# Side-chain replacements in a minibinder against a FABP-like protein

The target was a fatty acid-binding protein (FABP)-like protein from Parasitengona.

Target sequence: MGDQFVGKWKMVHSDGYEEFLRVLGIPWLTRKAAVASPPTLEITKSANSWQIKTESTFKTSVIVFSLGQEFEEERMDGEKIKSTVTLENNVMIQRSKGSVDHTITREVANEVLKIVTIY

Starting binder sequence: MLILPFYKDDDPTLMLKVFIKNKPGGRSSAEIRLYEKDSDGEWRLRDYIKRTDIPYEEALDALLRFKEENGVN

All structures and binding outcomes described here came from computational prediction rather than measurement.

Round 1. Engineered into the starting binder, the initial baseline, leucine in place of Lys17 loosened predicted binding. From the second strand, the lysine had formed a salt bridge with target Glu55 and a hydrogen bond with target Thr60. Leucine can supply neither, which may explain why the variant could not be placed reliably on the target. Lys17 stayed.

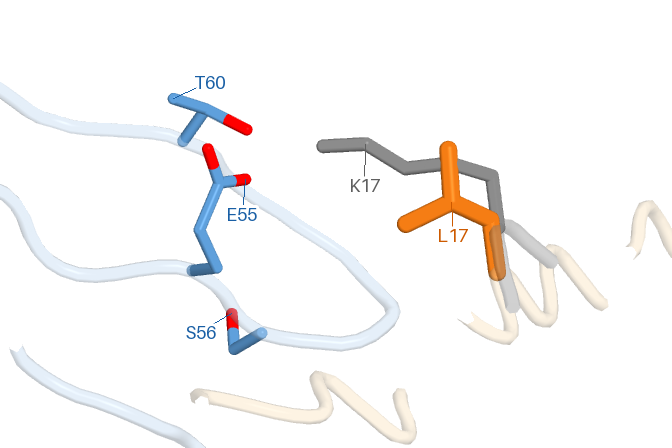
Leucine (orange) in place of binder Lys17 (gray), overlaid on the baseline pose, with target Glu55, Ser56 and Thr60 in blue. The close-ups each come from a single predicted structure, whose polar contacts are dashed; only those that persist from model to model count as bonds in the text.

Round 2. For leucine in place of Val18, on the binder's second strand, the predicted outcome was little change in affinity. Valine had rested against target Thr57, whereas leucine met it through a backbone hydrogen bond. Elsewhere, gains such as a salt bridge from binder Asp11 to target Lys8 may have offset lost packing, including that against target Leu29 and Pro39. The baseline kept valine.

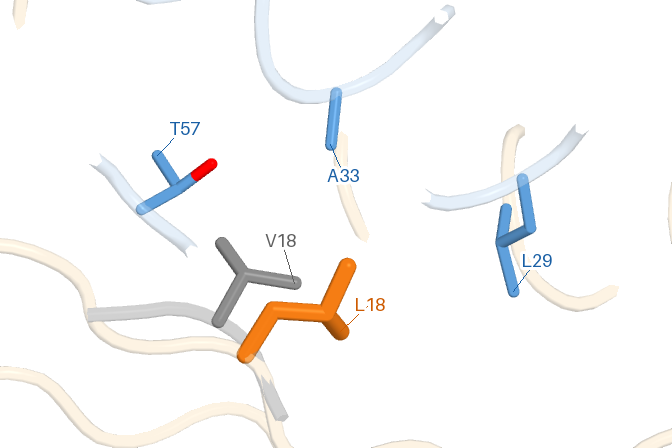
Leucine in place of binder Val18, with target Leu29, Ala33 and Thr57.

Round 3. With valine in place of Leu63 in the binder's helix, computed affinity turned out lower. Leucine had packed against target Ala33, and the variant had no dependable bound arrangement. Valine is shorter and less suited to helices, so it may have failed to reach that small alanine or unsettled the helix. Leucine was retained.

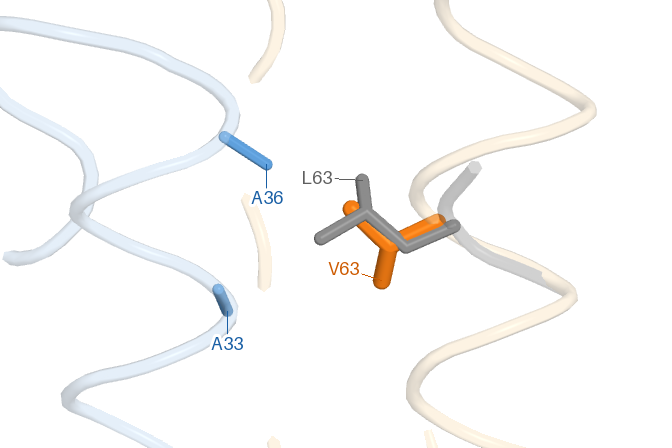
Valine in place of binder Leu63, with target Ala33 and Ala36.

Round 4. Once the binder's helix carried isoleucine in place of Ala59, binding was expected to decrease relative to the baseline. Alanine's methyl group had sat against target Leu29. The variant's position on the target was uncertain, but a bulky, branched side chain plausibly crowded this close approach. Alanine remained.

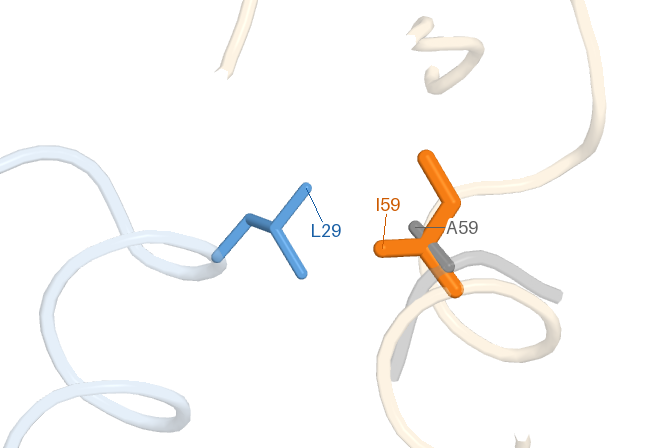
Isoleucine in place of binder Ala59, with target Leu29.

Round 5. Introduced into the binder's helix, phenylalanine in place of Tyr56 weakened modelled binding. Tyrosine had lain against target Trp28 and Leu29. The replacement removed only a hydroxyl group, yet no trustworthy complex emerged. The packing contacts did not explain this, though the site may prefer a side chain with a polar tip. The replacement was dropped.

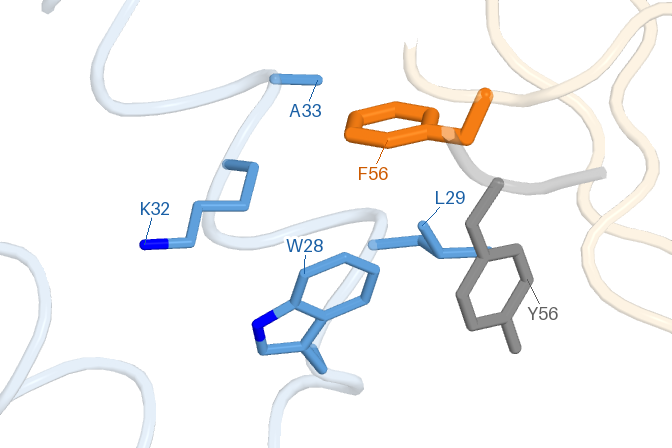
Phenylalanine in place of binder Tyr56, with target Trp28, Leu29, Lys32 and Ala33.

Round 6. For glutamate in place of Tyr7, on the binder's first strand, the prediction was a gain of affinity. Glutamate kept the backbone hydrogen bond with target Lys10 and the packing against target Val12, while giving up contact with target Val112. No salt bridge appeared, but a negative charge may suit the surroundings of that lysine better than an aromatic ring does. This variant became the baseline.

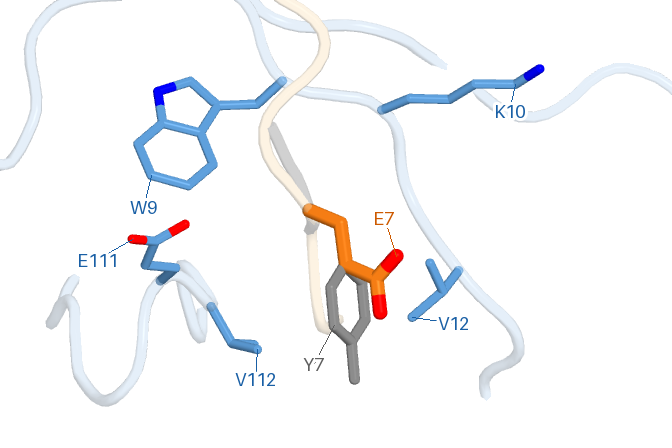
Glutamate in place of binder Tyr7, with target Lys10, Val12 and Val112.

Round 7. With arginine in place of Lys67 in the binder's helix, predicted affinity came out lower. Both residues donated a hydrogen bond to the backbone of target Ala36. Arginine added a hydrogen bond to target Ser37 and shifted its packing there from the alanine. These contacts offered no clear reason for the decline, a reminder that an added hydrogen bond need not help. Lysine stayed.

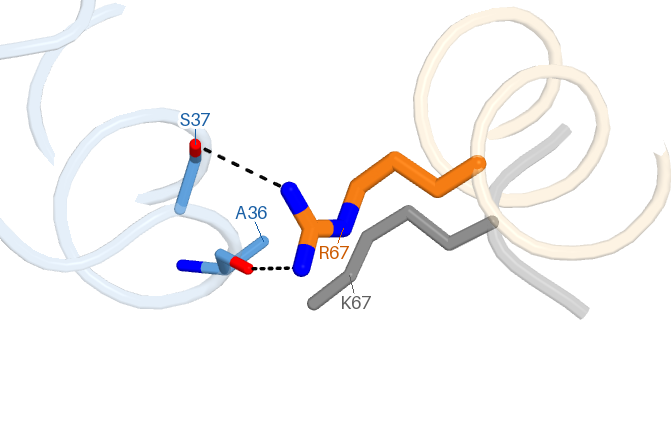
Arginine in place of binder Lys67, with target Ala36 and Ser37.

Round 8. Once the binder's first strand held phenylalanine in place of Glu7, binding was expected to fall far below the baseline. Glutamate had paired with the backbone of target Lys10 and touched target Val12, while the variant found no reliable placement. With both tyrosine and phenylalanine trailing glutamate, the position appeared to favor an acidic or strongly polar group over a ring. Glu7 was kept.

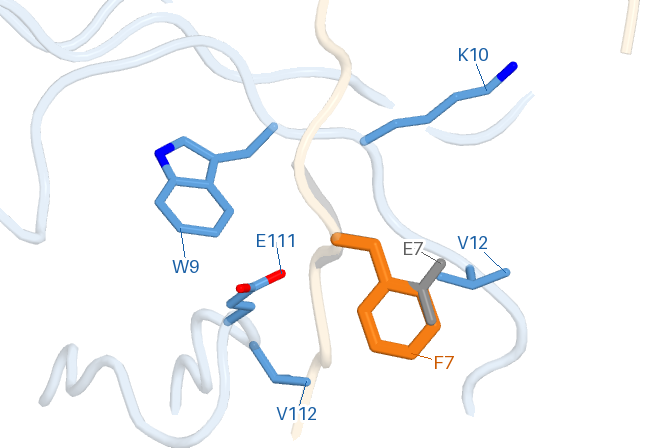
Phenylalanine in place of binder Glu7, with target Lys10, Val12 and Val112.

Round 9. Built into the loop after the binder's first strand, tryptophan in place of Asp9 loosened predicted binding. The backbone hydrogen bond with target Lys8 persisted, and packing spread from target Trp9 and Lys10 to include target Lys8 and Thr40. Meanwhile, binder Pro12 lost touch with target Lys8. Wider contact perhaps failed to repay the removal of a negative charge near these lysines. Aspartate remained.

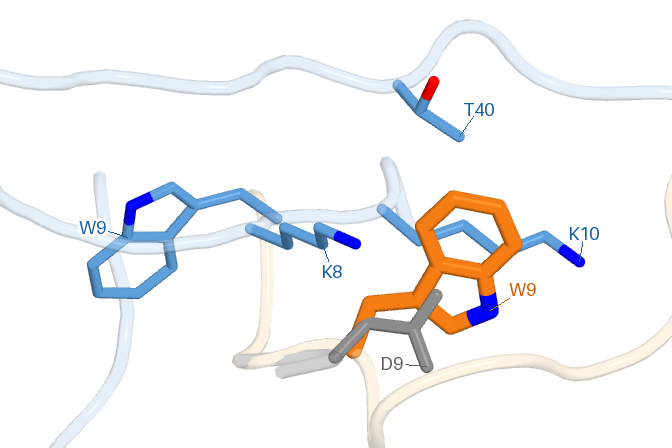
Tryptophan in place of binder Asp9, with target Lys8, Trp9, Lys10 and Thr40.

Round 10. For glutamate in place of Pro5, on the binder's first strand, the computed outcome was a gain of affinity. Backbone hydrogen bonding with target Val12 extended to His13, and packing moved from target Val12 and Ser14 to His13 and Val112. Binder Met1 and Leu2 also gained packing, although binder Ile3 lost some contacts. Proline lacks a backbone NH, so supplying one may have improved strand pairing, possibly with help from the new side chain. Glu5 joined Glu7 in the baseline.

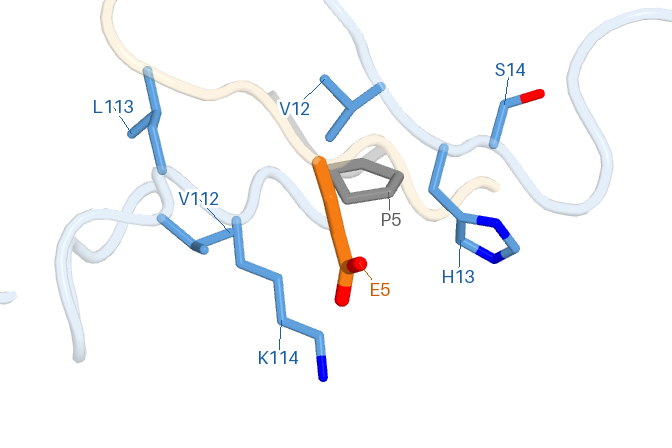
Glutamate in place of binder Pro5, with target Val12, His13, Ser14 and Val112.

Round 11. With arginine in place of Lys17 on the binder's second strand, modelled affinity turned out lower. The salt bridge with target Glu55 disappeared, and arginine only grazed target Ser56, Thr57 and Thr60. Binder Lys37 also came near the like charge of target Lys8. Taken with the leucine result, this suggested that lysine's shape mattered along with its charge. Lysine was retained.

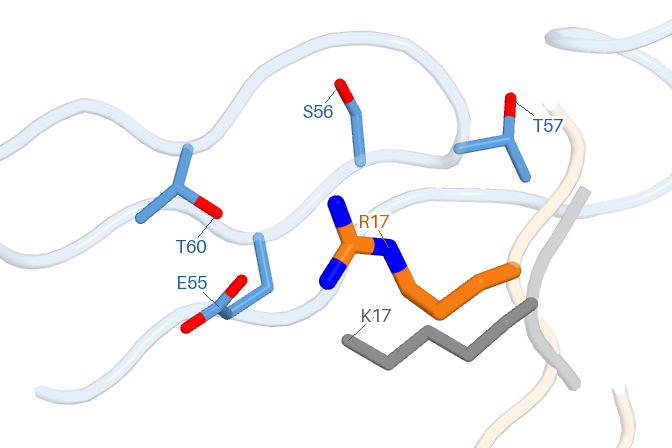
Arginine in place of binder Lys17, with target Glu55, Ser56, Thr57 and Thr60.

Round 12. Once the binder's first strand carried tryptophan in place of Phe6, binding was expected to stay about level with the baseline. Phenylalanine had occupied a largely hydrophobic site formed by target Trp9, Lys10, Met11, Leu41, Leu113 and Ile115. Tryptophan preserved those contacts and reached target Pro39 and Thr40 as well. The site seemed to accept a larger ring without rewarding it, and phenylalanine stayed.

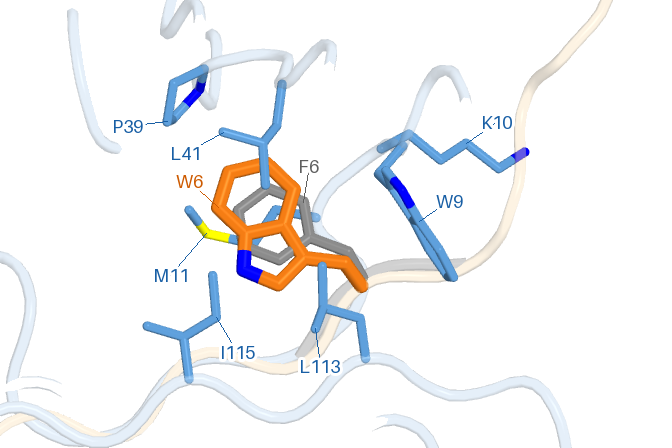
Tryptophan in place of binder Phe6, with target Trp9, Met11, Pro39, Leu41, Leu113 and Ile115.

Round 13. Engineered into the binder's first strand, serine in place of Lys8 sharply weakened predicted binding. The lysine had lain against target Trp9 and donated a hydrogen bond to the backbone of target Val6. Serine was probably too short to do either job, although the variant's complex was too uncertain to show this. The baseline was unchanged.

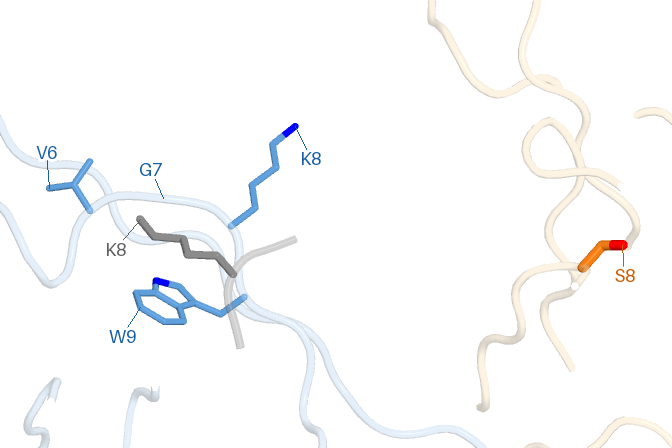
Serine in place of binder Lys8, overlaid on the baseline pose, with target Val6, Gly7, Lys8 and Trp9.

Round 14. For isoleucine in place of binder Phe6, the predicted outcome was a large loss of affinity. Isoleucine touched the same target residues and kept the backbone hydrogen bond with target Leu113. Along the strand, however, binder Leu4, Glu5 and Lys8 lost contacts with target Tyr17, Val112 and Val6, respectively. Since tryptophan had been tolerated, a broad aromatic ring may be needed to fill the site and seat the strand. Phenylalanine remained.

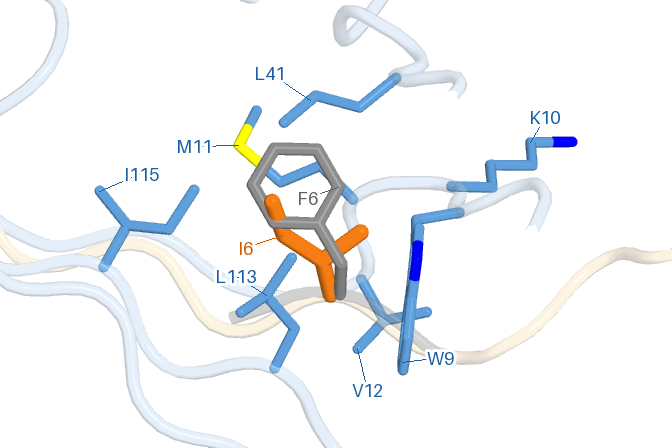
Isoleucine in place of binder Phe6, with target Trp9, Met11, Leu41, Leu113 and Ile115.

Round 15. With glutamate in place of Tyr56 in the binder's helix, computed affinity turned out higher. Glutamate lay against target Trp28 and Leu29 as tyrosine had, so the contacts did not account for the gain. One reading, consistent with the phenylalanine result, was that the position suited a carbon stem for packing and a polar end facing water. Glu56 was carried into the baseline.

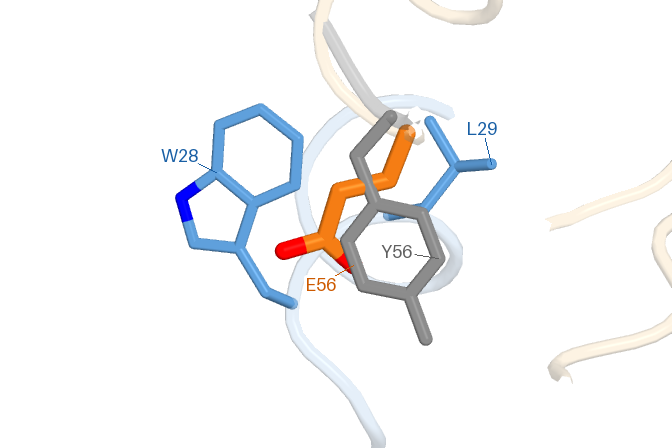
Glutamate in place of binder Tyr56, with target Trp28 and Leu29.

Round 16. When tryptophan in place of binder Phe6 was tried on this updated baseline, binding was expected to remain roughly level. The larger ring again added target Pro39 and Thr40 to phenylalanine's contacts and preserved the backbone bond with target Leu113. The repeat supported the idea that phenylalanine already filled the useful part of the site, and it was kept.

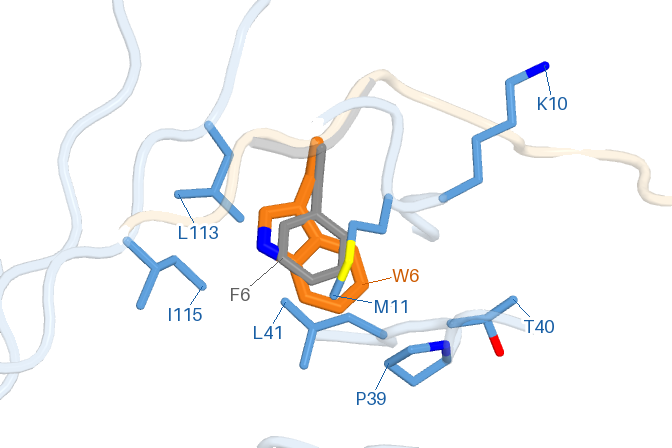
Tryptophan in place of binder Phe6, with target Met11, Pro39, Thr40, Leu41, Leu113 and Ile115.

Round 17. Introduced into the binder's second strand, methionine in place of Val18 largely preserved modelled binding. Packing against target Thr57 gave way to a backbone hydrogen bond, and the longer side chain reached target Leu29. Among other shifts, binder Glu56 lost that same leucine, and binder Asn22 parted from target Pro27 and Thr30. Gains and losses apparently balanced, and valine stayed.

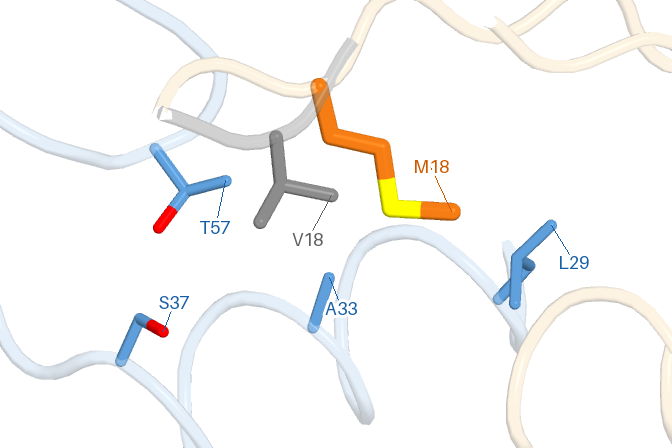
Methionine in place of binder Val18, with target Leu29, Ala33, Ser37 and Thr57.

Round 18. For phenylalanine in place of Leu63, in the binder's helix, the prediction was essentially no change in affinity. Either side chain rested on target Ala33. Changes elsewhere ran both ways: for example, binder Met15 reached target Glu55, while binder Asn22 lost its hydrogen bond to target Thr30. Set beside the valine result, this suggested that sufficient reach mattered more than exact shape. Leucine was retained.

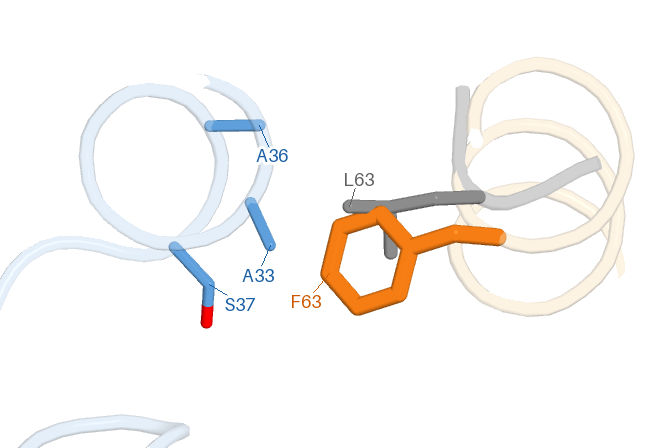
Phenylalanine in place of binder Leu63, with target Ala33, Ala36 and Ser37.

Round 19. With threonine in place of Glu5 on the binder's first strand, predicted affinity came out lower. Threonine maintained the backbone hydrogen bonds with target Val12 and His13 and still touched the histidine, but it packed against target Val12 instead of Val112. A backbone NH therefore seemed to be only part of glutamate's advantage over proline, with length or charge also contributing. Glutamate remained.

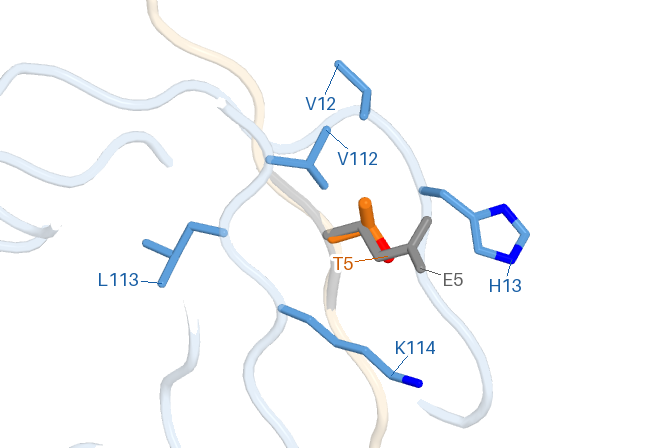
Threonine in place of binder Glu5, with target Val12, His13 and Val112.

The best design overall was the baseline reached in round 15, with glutamate in place of each of Pro5, Tyr7 and Tyr56. Its predicted binding was far better than that of the starting binder, and its interface was modelled with confidence.

Final binder sequence: MLILEFEKDDDPTLMLKVFIKNKPGGRSSAEIRLYEKDSDGEWRLRDYIKRTDIPEEEALDALLRFKEENGVN

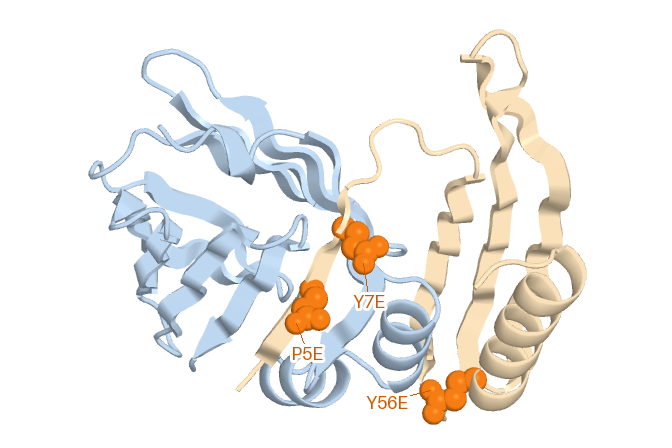
The whole final complex, with the target in pale blue, the binder in pale orange and the side chains that differ from the start as orange spheres.

Against this target, the predictions favored a binder whose first strand paired through its backbone with target Lys10, Val12 and His13 in one stretch and Leu113, Ile115 and Thr117 in another. Binder Leu2 and Leu4 supplied hydrophobic packing, though neither was varied. Position 6 called for an aromatic ring, with phenylalanine and tryptophan about equal, and glutamate was the best residue tried on either side, at positions 5 and 7. Lysine was favored at binder position 8, where it reached target Trp9 and Val6, and aspartate at position 9.

On the binder's second strand, the predictions favored Lys17 opposite target Glu55, while position 18 accepted valine, leucine or methionine. The binder's helix did best with Glu56 against target Trp28 and Leu29, a small Ala59 against that same leucine, leucine or phenylalanine at position 63 over target Ala33, and Lys67 at the backbone of target Ala36.

The largest predicted penalties came from isoleucine at binder position 6, phenylalanine at 7 and serine at 8. Also disfavored were proline or threonine at 5, tryptophan at 9, leucine at 17, phenylalanine at 56, isoleucine at 59, valine at 63, and arginine in place of Lys17 or Lys67.